# Successive replacements in a minibinder against a DUF3997 protein

The target was a DUF3997 domain-containing protein from Sphingobacteriaceae.

Target sequence: MNVLRWMCFCYLFITYSCSTSDYLHDLGDDYILISESNANQFISGPNDTTGNGLIPCTVERFEYDNAYIIAKQKDNPDCLPREDYASKEVKYWIIHKEKQVVYGPFDWETFMRKRDELGVSLSIGK

Starting binder sequence: SEEERVERFRRFFEKNKDQIFRIMGEPEKVLKLLKVLAQSFGLEPGSPAFEELAREGMEAFLAQ

Predicted complex (target, then binder):
Amino acid sequence: MNVLRWMCFCYLFITYSCSTSDYLHDLGDDYILISESNANQFISGPNDTTGNGLIPCTVERFEYDNAYIIAKQKDNPDCLPREDYASKEVKYWIIHKEKQVVYGPFDWETFMRKRDELGVSLSIGK
Amino acid sequence: SEEERVERFRRFFEKNKDQIFRIMGEPEKVLKLLKVLAQSFGLEPGSPAFEELAREGMEAFLAQ
């Protein structure tokens, strides 16, 4: 039936117009941000073999330069697995890319102290 | 379900494969990332679906 095909075609247009934007962002030295959506994104790298991420879902903000990555992250119950969220606290992370060292999770005050100790020039807001 | 997880993987991969290939560049790094991605979508390492998706991704990389 032409009418039925036309109605199905309209449904396809509606569903496609609601599609989300997913992407990858190269952070250098084989570190990568993997984003299915703003609510489901994590940072992977050379020592991530499990898909949970070196900085786990969800990364809310990040900054990087040639030496470091810093990130603000908060556990999101919509990430997989959903049952494995432990805290509603905001967590902060630092990665030294060349040394392949992950520092964190930190609260804000510990993050700021560690950033100063390492000499990291990057900043993100609380 | 596993079928929904496979579909989500394939949709993500088809949209992003050119960037994955450019960023990683080398077969070993591409394979590692494909396995990380499959696990991030909840696929069990070593399962038939996991191995099939990793193989499909590598075949696409090597065919370019």

All structures and outcomes here were predicted computationally, and none was checked by experiment.

## Round 1: R8K and K29Y

The predicted verdict on R8K with K29Y was greatly reduced binding relative to the starting design, the first reference. Binder R8 in helix 1 had formed a salt bridge with target E36, and binder K29 in helix 2 another with target D30. The variant could not be placed reliably. Tyrosine lacks the charge to pair with aspartate, and lysine has less reach than arginine, so either replacement may have contributed.

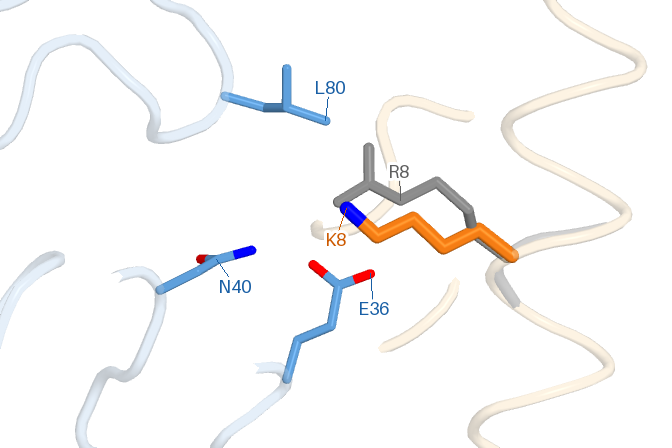
R8K laid onto the earlier pose, with the old side chain gray, the new one orange and target E36, N40 and L80 blue. Only one of the repeated predictions is pictured each time, with dashes for its possible hydrogen bonds; the description keeps to bonds found in a majority of the models.

## Round 2: K15A and N16Y

When the binder took on K15A and N16Y, its predicted engagement was severely impaired. In helix 1, K15 had made no lasting contact, while N16 had rested against target Y23 and L24. No trustworthy complex emerged. A bulky ring at position 16 may have crowded the interface, but its effect was not separated from the loss of the lysine.

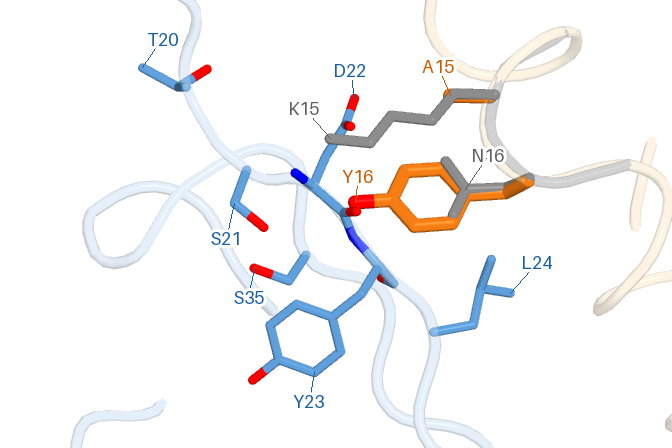
N16Y and K15A laid onto the earlier pose, near target S21, D22, Y23 and L24.

## Round 3: F12L and L33H

With F12L and L33H in place, computed binding was far weaker than for the reference. Binder F12 had lain against target L24 and E36, and binder L33 against target I32. The variant's position was too uncertain to interpret. A smaller side chain in helix 1, a polar ring in helix 2, or both could have disturbed hydrophobic packing on the target's strands.

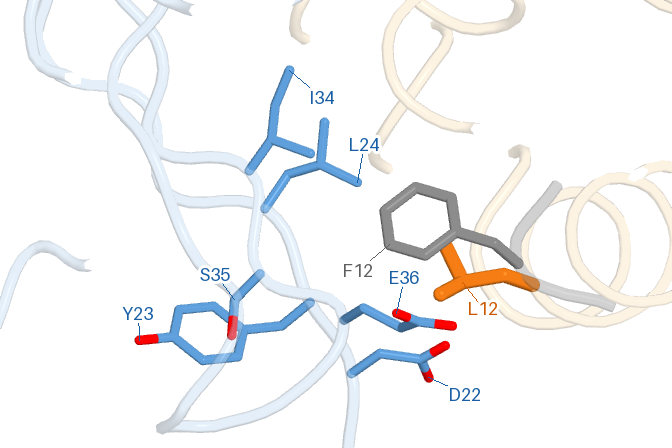
F12L laid onto the earlier pose, near target Y23, L24, I34 and E36.

## Round 4: I23Y and K32N

The variant with I23Y and K32N, built from the reference, was predicted to be the weaker binder. Binder Y23 kept the isoleucine's contacts with target D26 and I32 and added L24. Binder K32 had hydrogen-bonded to the backbone of target G45 and D48, whereas the shorter asparagine only grazed D48. Binder F12 also lost target E36, and binder Q19 its packing against target L24. The missing hydrogen bonds were a plausible cause, though neither replacement was tested alone.

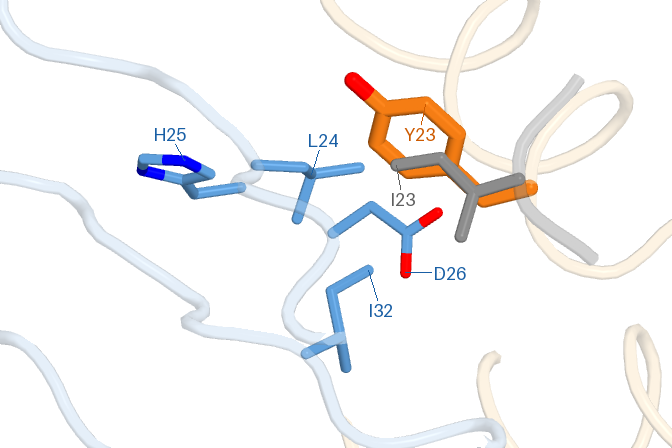
I23Y beside target L24, H25, D26 and I32.

## Round 5: K32H

The predicted verdict on K32H was improved binding. Histidine at this helix 2 position preserved the hydrogen bonds to the backbone of target G45 and D48 and also leaned against P46. Its ring probably suited this loop by offering both a hydrogen-bond donor and a flat face for the proline. K32H was carried forward into the reference.

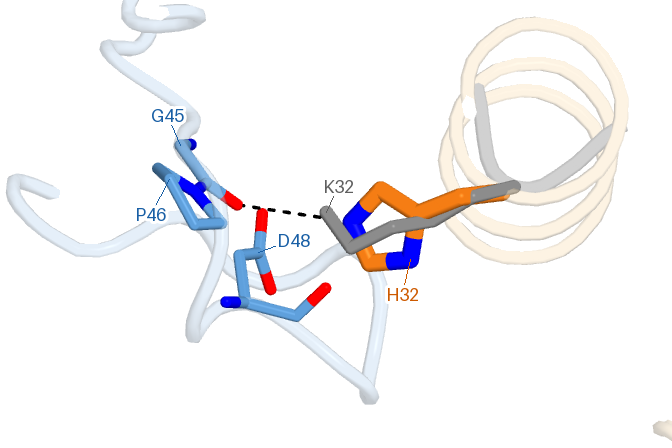
K32H beside target G45, P46 and D48.

## Round 6: N16D

Once the binder took on N16D, its modelled engagement was impaired. Binder N16 had sat against target L24, while aspartate only brushed Y23 and L24. Binder M24 gained target D30 and binder F41 gained target Y23, but binder V36 lost target D48. Because the two side chains are similar in size, the likelier problem was a negative charge near target D22. The reference kept N16.

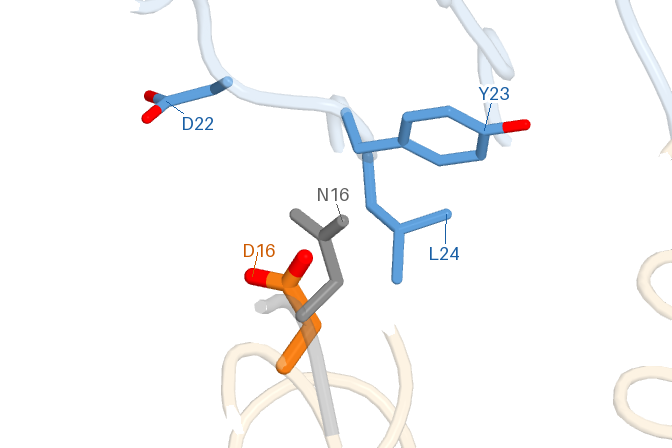
N16D beside target D22, Y23 and L24.

## Round 7: Q19E

With Q19E in place, predicted binding was stronger than for the reference. Binder Q19 had touched target L24 and hydrogen-bonded to its backbone, yet glutamate made no persistent contact. The gains lay elsewhere on helix 1: F12 reached target I34, while K15 and N16 hydrogen-bonded to the backbone of target S21 and D22, respectively. Releasing one contact may have let the helix settle more favorably. Q19E joined K32H in the reference.

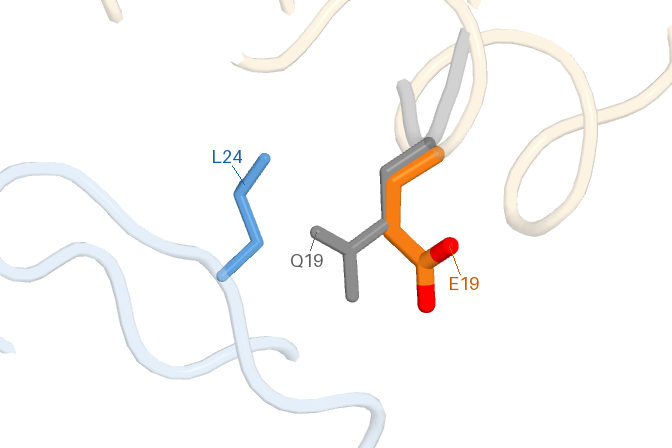
Q19E shown with target L24.

## Round 8: K29D

Built from the reference, the K29D variant was computed to be a much weaker binder. Binder K29 had lain alongside target D30 in a salt bridge, and the variant found no dependable placement. Reversing the charge presumably turned attraction into repulsion. This isolated replacement supported a need for positive charge at position 29, consistent with round 1.

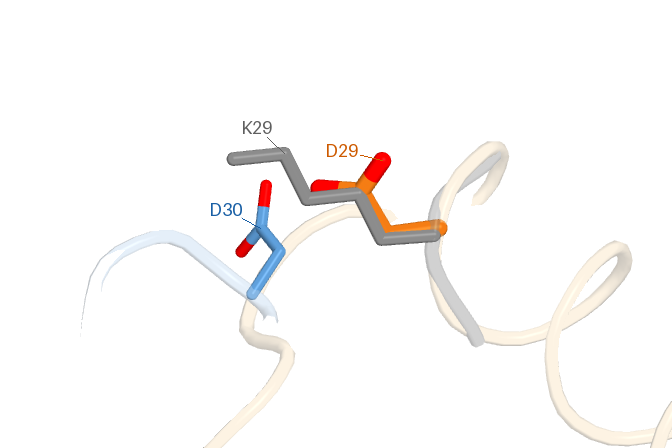
K29D laid onto the earlier pose, near target D30.

## Round 9: S40A

The computed verdict on S40A was reduced binding. Serine and alanine at this helix 2 position both contacted target F42, so the contacts did not explain the loss. The serine hydroxyl may have improved the local fit, although no hydrogen bond to the target appeared.

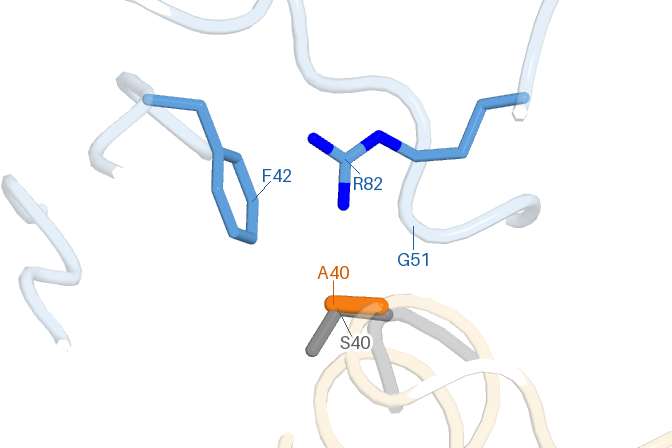
S40A beside target F42, G51 and R82.

## Round 10: Q39R

When the binder took on Q39R, its expected engagement was impaired. Binder Q39 in helix 2 had hydrogen-bonded to the backbone of target T49 and rested on T50. Arginine shifted along that loop, bonding to the T50 backbone and touching G51. Binder K15 gained a hydrogen bond to the backbone of target D22, while binder V36 lost target D48. The longer, charged side chain may have fitted the loop less well.

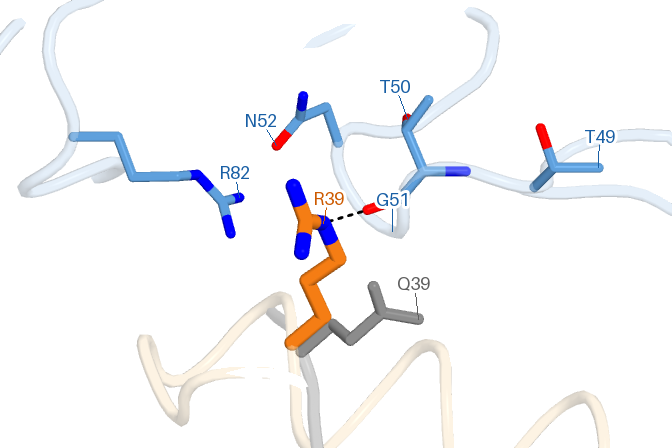
Q39R beside target T49, T50, G51, N52 and R82.

## Round 11: Q39L and F41M

With Q39L and F41M in place, modelled binding was stronger than for the reference. Binder L39 stayed against target T50 but gave up the hydrogen bond to T49. Binder M41 only skimmed target E36, where phenylalanine had packed. Binder S40 gained target G51, and binder K15 lost its hydrogen bond to target S21. Helix 2 may have seated better against the loop, but neither replacement could be credited alone. Both entered the reference.

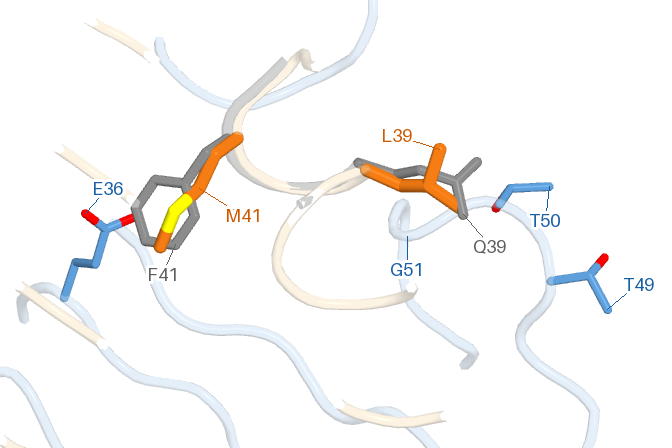
Q39L and F41M with target E36, T49, T50 and G51.

## Round 12: R8Q

The R8Q variant of the reference was predicted to be the weaker binder. Binder R8 had stretched along target E36 and formed a salt bridge with it, whereas glutamine held no stable contact. Binder K15 also lost target D22. A shorter, neutral side chain apparently could not substitute for the charge pair.

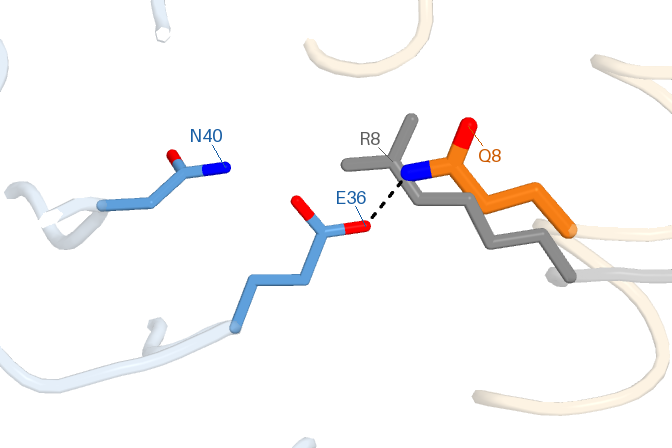
R8Q shown with target E36 and N40.

## Round 13: H32L

The predicted verdict on H32L was sharply reduced binding. In this reference, binder H32 had hydrogen-bonded to the backbone of target G45. With leucine, no convincing bound arrangement was found. Its side chain cannot donate a hydrogen bond, which suggested that hydrophobic bulk alone did not satisfy this loop.

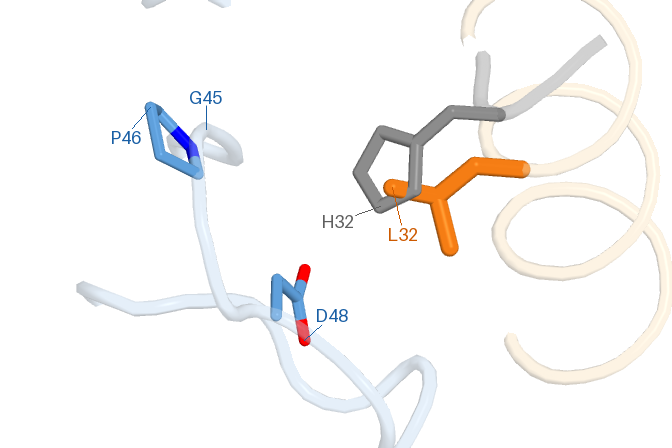
H32L shown with target G45, P46 and D48.

## Round 14: F12M

When the binder took on F12M, its predicted engagement was roughly preserved. Binder F12 had spanned target D22, Y23, L24, I34 and E36, while methionine retained only Y23. Binder L37 gained target Y23, but binder K15, L33 and V36 lost target D22, I32 and F42, respectively. The sparser contacts did not explain the unchanged outcome, and F12 stayed in the reference.

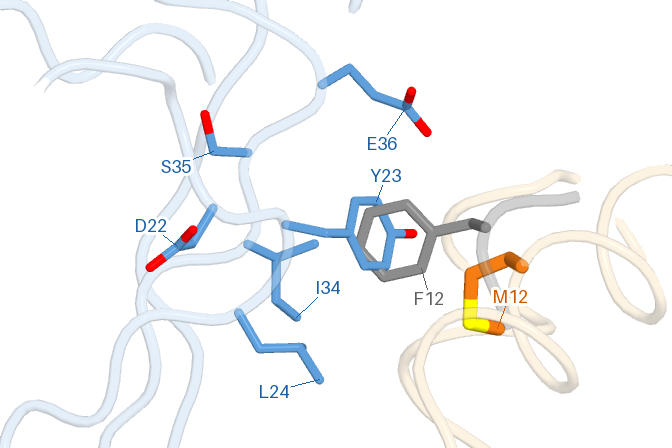
F12M among target D22, Y23, L24, I34 and E36.

## Round 15: E52R

With E52R in place, computed binding was about the same as for the reference. Neither side chain at this helix 3 position engaged the target consistently, which probably explained why a charge reversal mattered so little. The replacement was not kept.

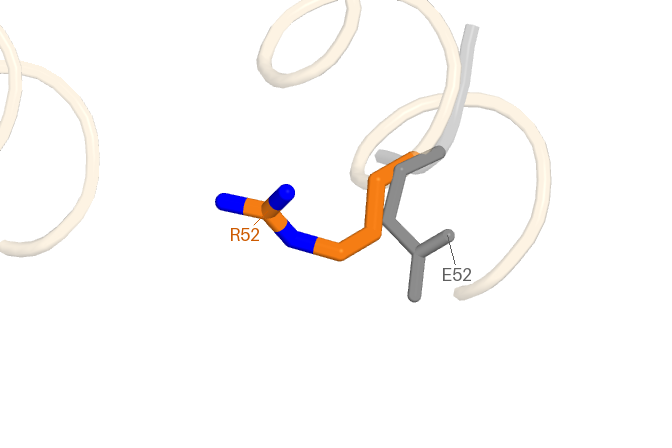
E52R, with no target residue near enough to be drawn.

## Round 16: N16T

Built from the reference, the N16T variant was predicted to be neither stronger nor weaker. Threonine kept the contact with target L24 and added Y23. Alongside the aspartate and tyrosine rounds, this suggested that binder position 16 suited a small, neutral side chain. N16 was retained.

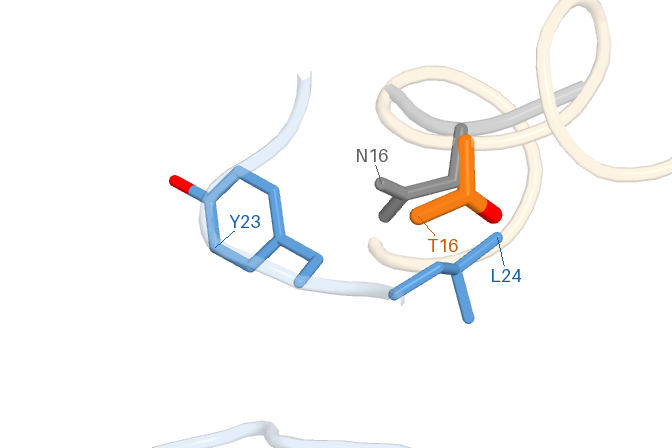
N16T near target Y23 and L24, with the old binder laid onto the new pose.

## Round 17: F12W

The modelled verdict on F12W was greatly reduced binding. Tryptophan kept phenylalanine's contacts with target Y23, L24, I34 and E36, lost D22, and added a hydrogen bond to the backbone of target S35. These contacts did not account for so large a drop. Since slimmer methionine had been tolerated, the larger ring may have strained the fit.

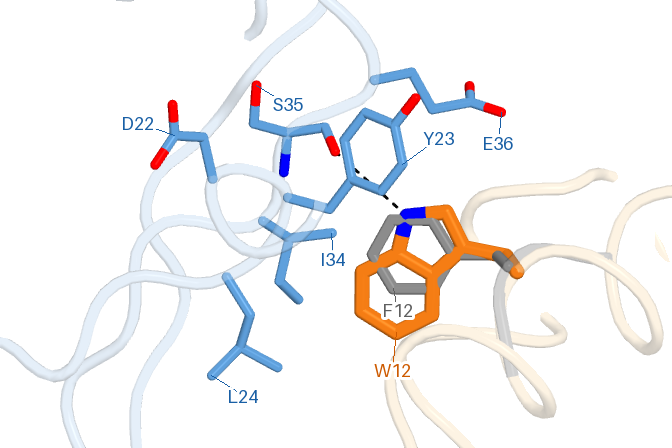
F12W among target Y23, L24, I34, S35 and E36.

## Round 18: H32I

Once the binder took on H32I, its predicted engagement was severely impaired. The hydrogen bond to the backbone of target G45 disappeared, and isoleucine established nothing lasting in its place. Together with the leucine and asparagine rounds, this pointed to a need for a donor long enough to reach the loop, as lysine and histidine were.

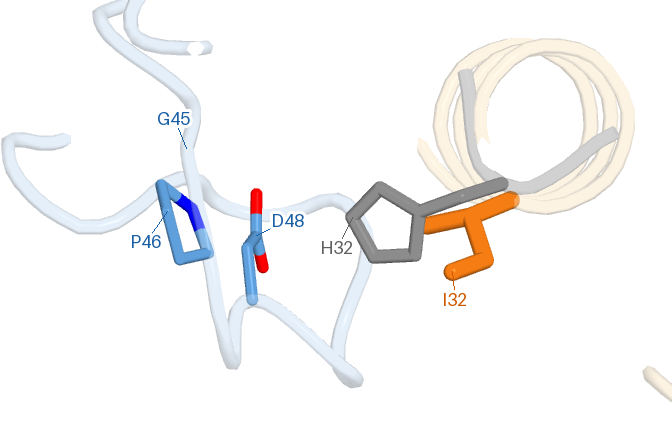
H32I shown with target G45, P46 and D48.

## Round 19: I23F and S40Q

With I23F and S40Q in place, predicted binding was far weaker than for the reference. Binder F23 kept target D26 and I32 and added L24. Binder Q40 kept target F42, lost G51 and hydrogen-bonded to the backbone of C79, while binder L39 picked up target G51. Both replacements added bulk and may have crowded the interface despite the new contacts, but their effects were not separated.

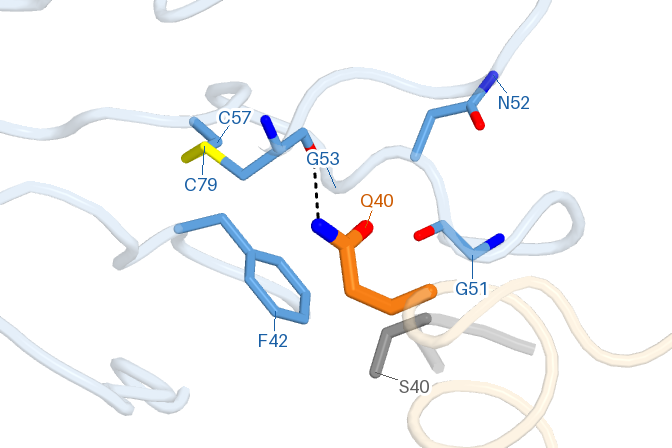
S40Q beside target F42, G51, N52 and C79.

## The final design

The best design came from round 11 and carried Q19E, K32H, Q39L and F41M. It was predicted to bind far better than the starting design, with a confidently modelled interface.

Final binder sequence: SEEERVERFRRFFEKNKDEIFRIMGEPEKVLHLLKVLALSMGLEPGSPAFEELAREGMEAFLAQ

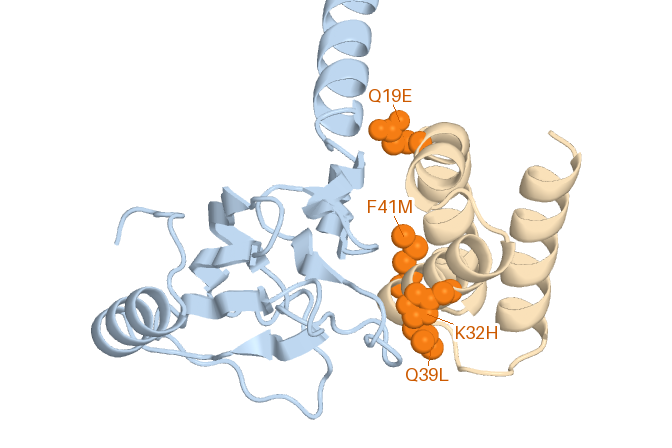
The final complex, with the target pale blue, the binder pale orange and the side chains that differ from the start as orange spheres.

## What this target wants from a binder

The predictions favored positive side chains facing two target acids, with binder R8 at target E36 and binder K29 at target D30. At binder position 32 they favored a hydrogen-bond donor reaching the backbone of target G45, and histidine was the best tried.

Hydrophobic binder residues covered the target's strands: F12 and I20 met target L24, I23 and L33 met target I32, V36 met target F42, and F12 and L37 met target I34. Of these, I20, V36 and L37 were never varied. Binder position 12 suited phenylalanine or methionine, position 16 asparagine or threonine, and position 40 serine over alanine. Binder E19 was favored without a lasting contact of its own, and L39 and M41 were favored as a pair.

The predictions argued against removing the binder's charge at position 8 or reversing it at 29, and against aliphatic residues at 32, tryptophan at 12, aspartate at 16 and arginine at 39. Aromatic rings at 16 or 23, histidine at 33 and glutamine at 40 also looked unfavorable, although each was tried only alongside another replacement.